Mutating an antibody Fv against the peptidase C51 domain of LDP

The target is the peptidase C51 domain of the probable autolysin LDP from Staphylococcus aureus. The site considered here consists mostly of loops, with some helix and strand, and is rich in tyrosine, asparagine and glycine.

Target sequence: VPTVPVAHNYNKSVANRGNLYAYGNCTYYAFDRRAQLGRSIGSLWGNANNWNYAAKVAGFKVDKTPEVGAIFQTAAGPYGHVGVVESVNPNGTITVSEMNYAGFNVKSSRTILNPGKYNYIH

Starting Fv: VH: EVQLVQSGAEVKKPGASVKVSCKASGYAFLGYFIHWVRQAPGQGLEWIGGILPLVGFTKYRRKFQGRVTMTADTSTSTVYMELSSLRSEDTAVYYCTRDNSNDAYGPLAYWGQGTLVTVSS VL: DVQVTQSPSSLSASVGDRVTITCRSSQSLIYGYNAGGLSWYLHKPGKAPQLLIYGASNRASGVPDRFSGSGSGTDFTLTISSLQPEDFATYYCLQHVSNRFTFGQGTKVEIK

Backbone model:
């Protein structure tokens, strides 16, 4: 059963230096969250639907296997979408954090029931 | 201020190629797709393709695959669209436009002034 | 590629009329709060297209509130509540996904 996202207002972290993604976008959040985790990424990867390619060019591992702290990435929607894996659950689902899924500039969390449909940037 | 300035009008014969430039300023050039859209006389708007300058990644409408090439020159912040094997139906005004990559401002909000390409014998 | 069908292809109207234009996409592109990545543009000869509505229902900066958009999934509508002289133009819907774009064929709005 799909879960309803849990939405929160977003406050950027103190680790969010050099973030050139548009404020309020999923890419902006994923950059910030990766910086918080000490797993910083590039700031010029373009739209989320291109991040799997840009990440590979930048030397990141990209595959279909979820990992805590990895970026989950899809080409779905108008610009694609990205967020961060917060847990890999025993039942085969993942719990993620993201922005711009529940609303513009809204941080939210949800459980993804079919994680194999996504790319993961480690 | 975001600006996209295109090269001037072109007249070409069938079978030739045309290369239209789009010089960008006022934003982080490498991180945003530039797309090309055309309008033939009496016709609607038609998306041709786009390029992400950072890595040279391109996406083309299938109808143009094999005839269109988009490139970026990062030193001059300029994108080029080359269309080969020109036909009379390629006569159109060609626009470059920047994707905002952001739902808050919508796609394709900034446009060049347009470049008329005329293909005639 | 996503197919987009716009209706009608032209219409005649008077200043003050309520005008409705529809756009149908061959596939639903809903993801999260996004109603399908559908935008509306106004285009006049000799000018670049102007963004009116994005995300199905959000007015772009500077666009008068007589313009409104609605719909989600595959069926979308642009409404002009009271047509003004400057609104006689061709209108296009635009569907986008994965950096690919498809314009509708256009709706020419002419003065009656």
């Amino acid at each position: 059963v799909p879960t309803v996202p849990v939405a929160h207002n977003y406050n950027k972290s103190v680790a969010n230096r050099g973030n050139l993604y548009a404020y309020g976008n999923c890419t902006y959040y994923a950059f910030d969250r990766r910086a918080q985790l000490g797993r910083s990424i590039g700031s010029l990867w373009g739209n989320a639907n291109n991040w799997n390619y840009a990440a590979k060019v930048a030397g990141f591992k990209v595959d279909k296997t979820p990992e805590v702290g990895a970026i989950f990435q899809t080409a779905a929607g108008p610009y694609g979408h990205v967020g961060v894996v917060e847990s890999v659950n025993p039942n085969g689902t993942i719990t993620v954090s993201e922005m711009n899924y529940a609303g513009f500039n809204v941080k939210s969390s949800r459980t993804i029931l079919n994680p194999g449909k996504y790319n993961y940037i480690h | 201020e975001v600006q996209l300035v295109q090269s001037g009008a072109e007249v070409k014969k069938p079978g030739a190629s045309v290369k239209v430039s789009c010089k960008a300023s006022g934003y982080a050039f490498l991180g945003y797709f530039i797309h090309w859209v055309r309008q033939a006389p009496g016709q609607g708007l038609e998306w041709i393709g786009g390029i992400l300058p950072l890595v040279g990644f391109t996406k083309y409408r299938r109808k143009f695959q094999g005839r269109v090439t988009m490139t970026a020159d990062t030193s001059t912040s300029t994108v080029y669209m080359e269309l080969s094997s020109l036909r009379s139906e390629d006569t159109a005004v060609y626009y470059c436009t920047r994707d905002n990559s952001n739902d808050a401002y919508g796609p394709l909000a900034y446009w060049g002034q347009g470049t008329l390409v005329t293909v005639s014998s | 590629d996503v197919q987009v069908t716009q209706s009608p292809s032209s219409l005649s109207a008077s200043v003050g009329d309520r005008v409705t234009i529809t756009c149908r996409s061959s596939q639903s592109l809903i993801y999260g709060y996004n109603a399908g990545g559908l935008s509306w543009y106004l285009h006049k000869p000799g000018k670049a297209p102007q963004l009116l509505i994005y995300g199905a229902s959000n007015r772009a900066s500077g666009v008068p509130d007589r313009f409104s958009g609605s719909g989600s999934g595959t069926d979308f509508t642009l409404t002009i509540s009271s047509l003004q002289p400057e609104d006689f133009a061709t209108y296009y819907c635009l569907q986008h996904v994965s950096n690919r774009f498809t314009f509708g064929q256009g709706t020419k709005v002419e003065i009656k």

Structures are computed rather than measured, as is each verdict on whether a mutation strengthens, weakens or maintains binding. Numbering runs sequentially along each chain. Antibody residues carry the prefix VH or VL, and all others belong to the target. Each variant is built on, and compared with, the best design so far, called the reference.

1. VH G31→Y, VH S101→V and VL G32→E together are favored by the calculation. The starting Fv cannot be placed reliably on the target, so there are no earlier contacts to compare. VH Y31 in CDR-H1 now lies against W45 and A54, VL E32 in CDR-L1 meets target Y101, and VH V101 in CDR-H3 grazes N47. Replacing glycines plausibly adds contact surface and steadies the loops, though no single mutation can take the credit. This variant becomes the reference.

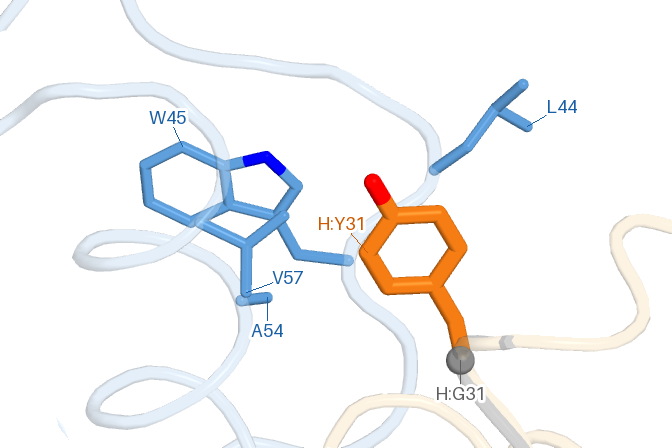
VH G31→Y, with the old binder overlaid on the new pose, the old side chain gray, the new one orange, and target L44, W45, A54 and V57 blue. The close-ups each come from a single predicted structure, whose polar contacts are dashed; some don't hold up in repeat predictions, and the text doesn't count them.

2. VH N100→G, in CDR-H3, is favored. Both residues make a backbone hydrogen bond to N47, so the contacts do not explain the gain. Glycine may let the loop hold that bond with less strain or crowding. The mutation is carried forward.

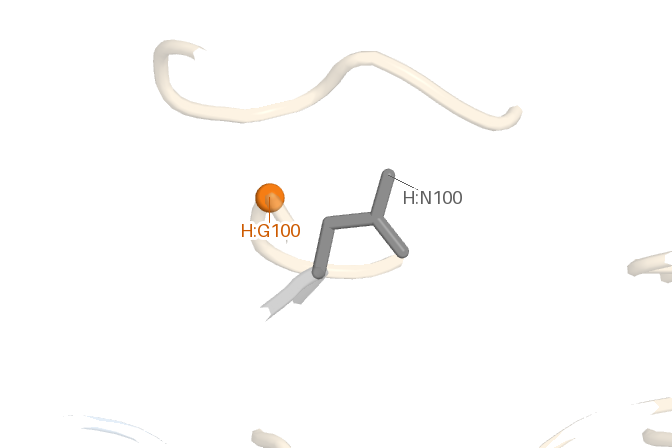
VH N100→G, with no target residue near enough to be drawn.

3. Pairing VH F57→L in CDR-H2 with VL N34→G in CDR-L1 is strongly favored by the calculation. Leucine rests against the helical residue Y53, as phenylalanine did, while the glycine gives up a faint contact with P78. The new interactions arise elsewhere: VL Y33 lies against R110 and hydrogen-bonds to it, and VH N102 hydrogen-bonds to T27. A flexible neighbor may help VL Y33 settle, but the two mutations are not tested separately. Both enter the reference.

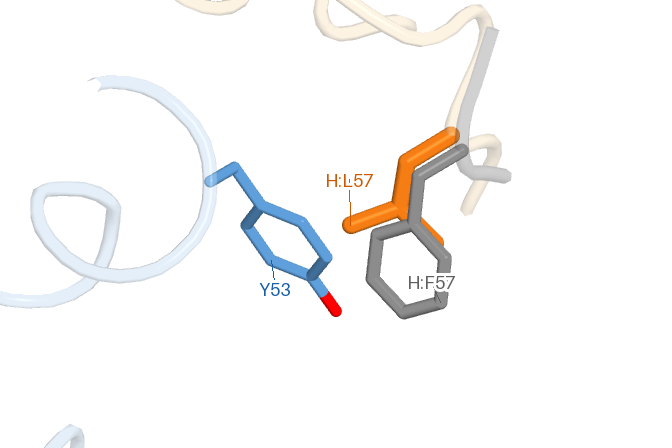
VH F57→L beside target Y53.

4. VH D103→G and VH P107→G in CDR-H3, with VL V97→W in CDR-L3, are strongly disfavored. In the reference, VH D103 sits against Y79, VH P107 brushes the same tyrosine, and VL V97 contacts G77. The variant has no dependable binding geometry. The glycines could loosen CDR-H3, or the tryptophan could be too large for its place. The reference stands.

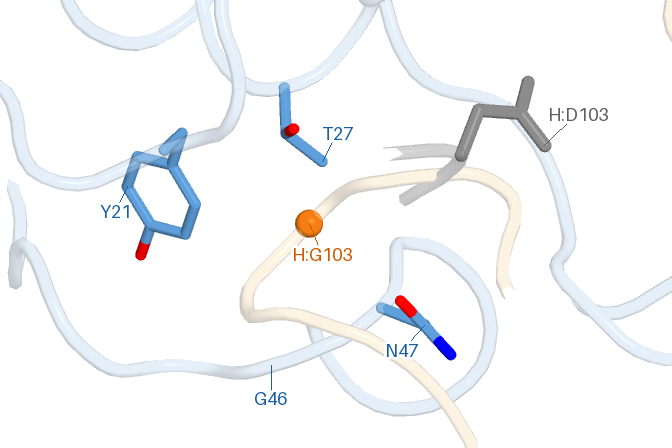
VH D103→G, with the old binder overlaid on the new pose and target Y21, T27, G46 and N47 drawn.

5. VH D103→G alone is neither favored nor disfavored. Glycine only skims N25 and Y79, but VH N102 picks up contact with Y79 while losing its hydrogen bond to T27. The aspartate side chain thus seems dispensable, which points to the other mutations, or the combination, as the trouble in variant 4. The glycine is not kept.

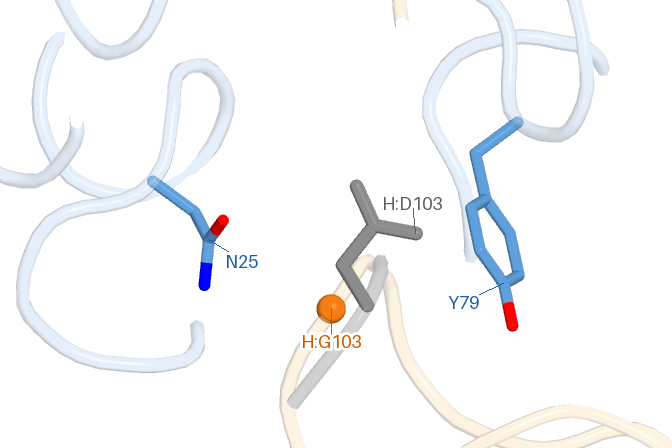
VH D103→G near target N25 and Y79.

6. The combination of VH L57→M, VH G106→M and VL Y33→N is strongly disfavored by the calculation and is dropped. No trustworthy pose emerges, so only the old contacts offer clues. VH L57 contacts Y53, and VH G106 lightly touches Y79. VL Y33 nestles among target T74, H81, Y101, R110 and Y118, hydrogen-bonding to R110 and Y118. Asparagine is probably too short to fill that space, although either methionine may also contribute.

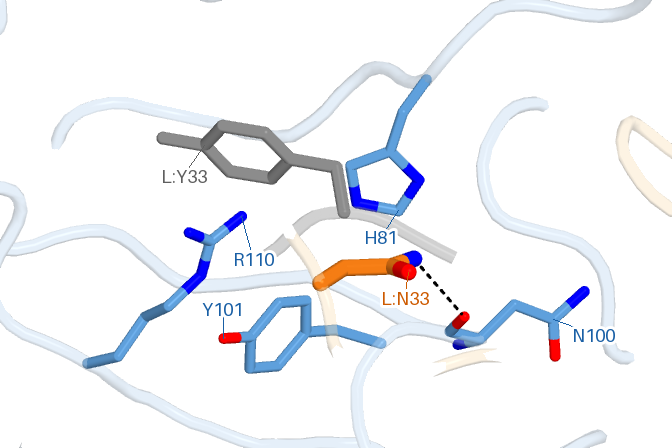
VL Y33→N, with the old binder overlaid on the new pose and target H81, N100, Y101 and R110 drawn.

7. VL Y31→F, in CDR-L1, comes out about even with the reference, which is retained. Either ring covers G77 and P78, suggesting that the hydroxyl adds little. Glycine and proline offer exposed backbone and a nonpolar ring, both good partners for an aromatic face. In CDR-H3, VH N102 trades T27 and N47 for Y79, and VH D103 gains A22 and N25.

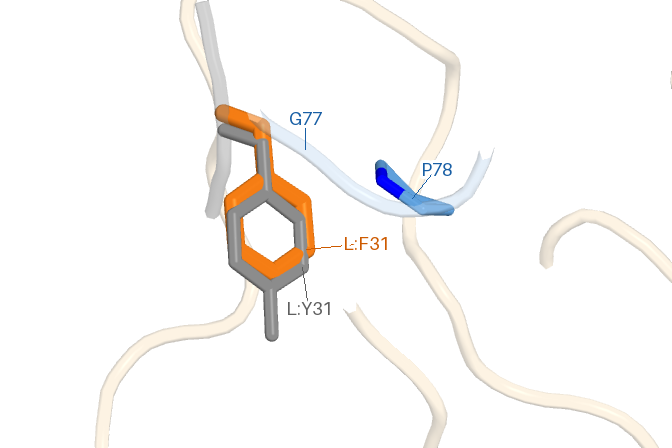
VL Y31→F beside target G77 and P78.

8. VH L57→V is slightly disfavored. Valine still reaches Y53, and VH L52 joins it there, while CDR-H3 shifts and loses the hydrogen bond from VH N102 to T27. The shorter, β-branched side chain may fit the tyrosine a little less well. Leucine stays.

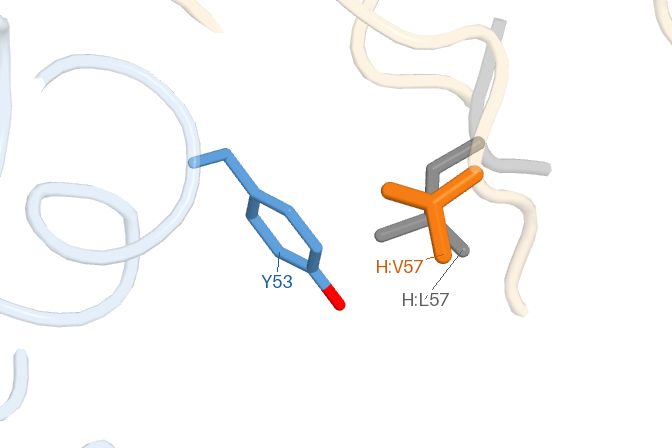
VH L57→V beside target Y53.

9. Together, VH G100→H and VH D103→W are disfavored by the calculation. Histidine loses the glycine's backbone hydrogen bond to N47 and only grazes N47 and Y79. VH N102 also loses its backbone bond to N47, though VH V101 gains one. The tryptophan hydrogen-bonds to N25 and lies against target N25, N100 and F104. Its added surface apparently fails to offset the rearranged loop, and neither mutation is kept.

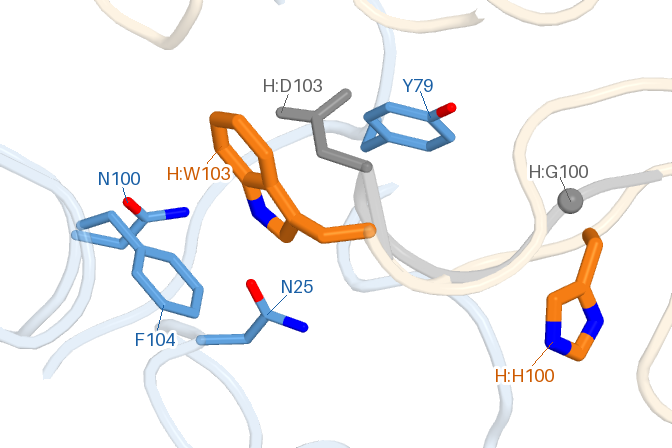
VH D103→W and VH G100→H with target N25, Y79, N100 and F104.

10. VL Y31→E, VL G36→V and VL S98→G are strongly disfavored as a set, leaving the reference unchanged. Glutamate still contacts G77 and P78, but a charged group is probably a poor substitute for a ring there. VL position 36 has no lasting target contact before or after, so any effect is likely to act through the shape of CDR-L1. VL position 98 loses a marginal contact with P78, and VH N102 lets go of T27 and N47. The blame cannot be divided among the mutations.

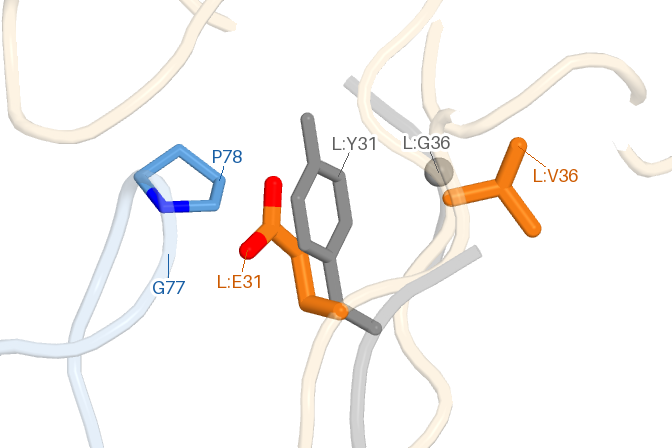
VL Y31→E and VL G36→V with target G77 and P78.

11. For VH A104→Y, in CDR-H3, the calculation is essentially indifferent. Alanine just brushes A22 and N25, whereas tyrosine rests on A22 and hydrogen-bonds to the backbone of Y23. Meanwhile, VH N102 loses its bond to T27 and its packing with N47, and VH D103 no longer lies against Y79. Gains and losses appear to cancel, and alanine remains.

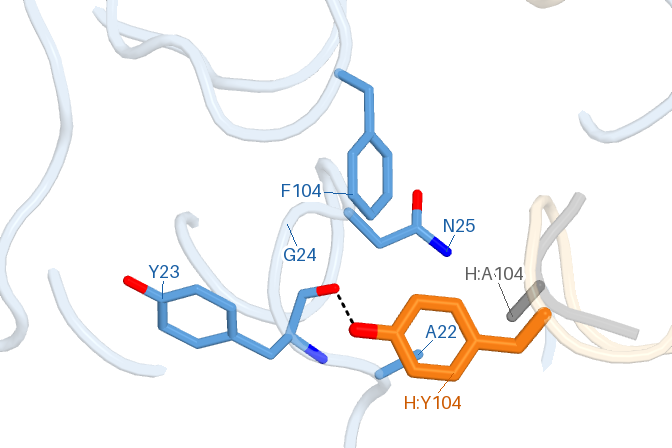
VH A104→Y with target A22, Y23, G24, N25 and F104.

12. VH Y31→G combined with VL Y33→F is disfavored. Glycine leaves only glancing contacts where tyrosine lay against L44, W45 and A54, and VH L54 and VH V55 lose their hold on Y53. Phenylalanine keeps most of the ring contacts of VL Y33 but, lacking a hydroxyl, forfeits the hydrogen bonds to R110 and Y118. Either loss could account for the result, and both tyrosines stay.

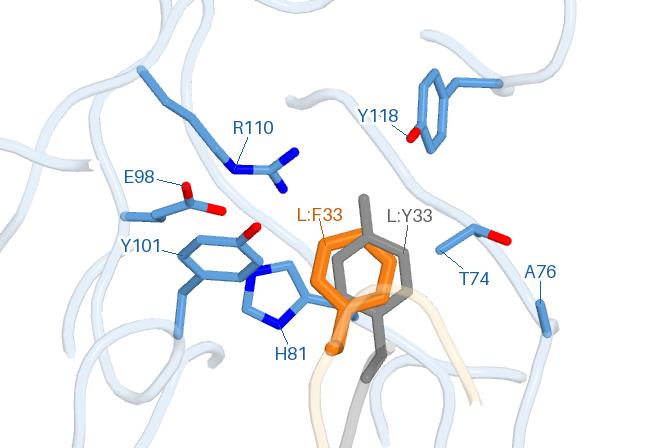
VL Y33→F among target T74, H81, Y101, R110 and Y118.

13. VH L54→Y, VH G100→I and VL H96→Y are jointly disfavored by a wide margin, and none is adopted. Their own contacts do not explain why. VH Y54 keeps Y53, A54 and V57 and adds hydrogen bonds to the target backbone, VH I100 keeps the backbone bond to N47, and VL Y96 still meets P78 and Y79. Elsewhere, VH V55 and VH L57 lose Y53, and VH Y32 loses G46. Each mutation adds bulk, which may push neighboring residues off the target.

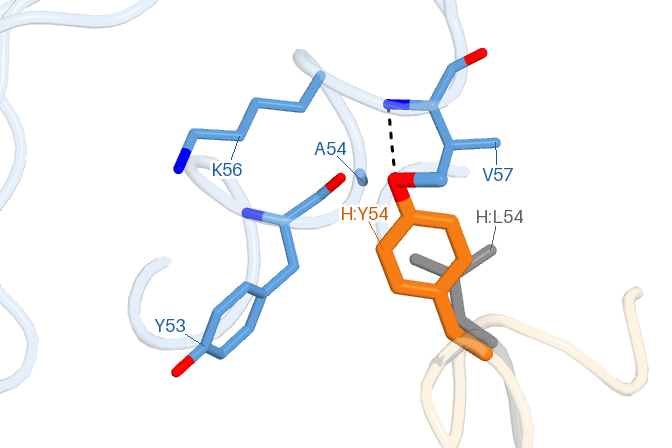
VH L54→Y with target Y53, A54, K56 and V57.

14. On its own, VL V97→W is strongly disfavored by the calculation. Valine sits against G77, whereas tryptophan contacts P78 instead. The change spreads to CDR-H3, where VH N102 loses its T27 bond and N47 packing, and VH D103 loses Y79. The indole seems too large to sit beside this target loop without shifting the interface, which could also explain much of variant 4. Valine is retained.

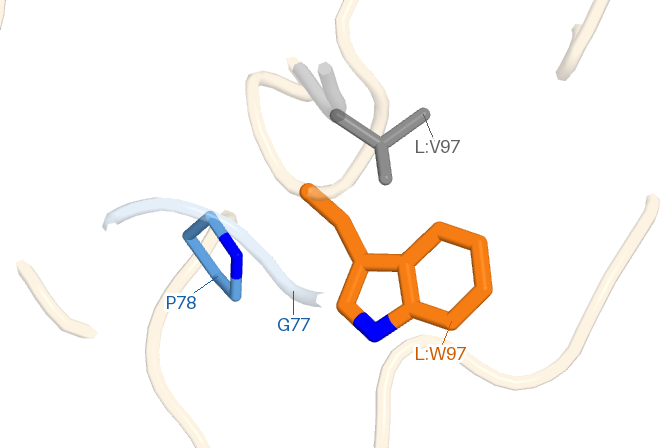
VL V97→W beside target G77 and P78.

The best design overall is variant 3, which the calculation strongly favors over the start. It carries VH G31→Y, VH F57→L, VH N100→G, VH S101→V, VL G32→E and VL N34→G, and its interface is predicted with moderate confidence.

Final Fv: VH: EVQLVQSGAEVKKPGASVKVSCKASGYAFLYYFIHWVRQAPGQGLEWIGGILPLVGLTKYRRKFQGRVTMTADTSTSTVYMELSSLRSEDTAVYYCTRDGVNDAYGPLAYWGQGTLVTVSS VL: DVQVTQSPSSLSASVGDRVTITCRSSQSLIYEYGAGGLSWYLHKPGKAPQLLIYGASNRASGVPDRFSGSGSGTDFTLTISSLQPEDFATYYCLQHVSNRFTFGQGTKVEIK

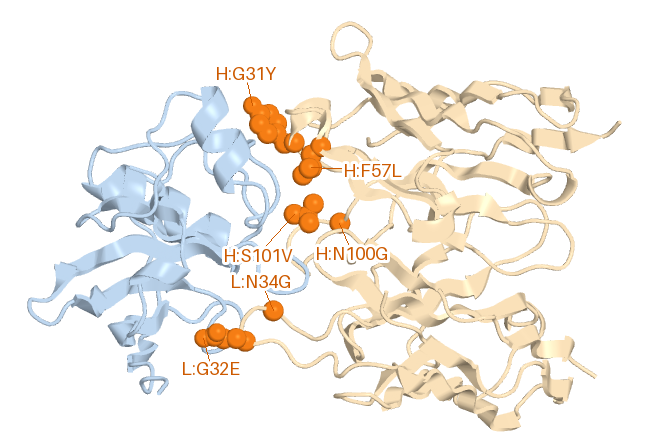
The final complex, with the target pale blue, the binder pale orange, and side chains that differ from the start as orange spheres.

Against this target, the predictions favor a tyrosine anchor on each chain. VL Y33 lies among target T74, H81 and Y101 and hydrogen-bonds to R110 and Y118, while the adjacent VL E32 forms a salt bridge with R110. VH Y31 covers L44, W45 and A54. Both tyrosines were changed only alongside other residues, so their individual importance is inferred.

Around these anchors, the favored design places aliphatic side chains at VH 54, 55 and 57 against the Y53 helix, with leucine slightly ahead of valine at VH 57. The loop from G77 to Y79 takes tyrosine or phenylalanine at VL 31, histidine at VL 96 and a compact valine at VL 97. In CDR-H3, glycine is preferred at VH 100, where the backbone bonds to N47, while VH 103 tolerates glycine and VH 104 tolerates tyrosine.

The predictions argue most clearly against tryptophan at VL 97. Less directly, they warn against removing the anchor tyrosines, putting a negative charge at VL 31 or enlarging several contact residues at once. New contacts bring no predicted gain in affinity in the variants where they displace existing ones.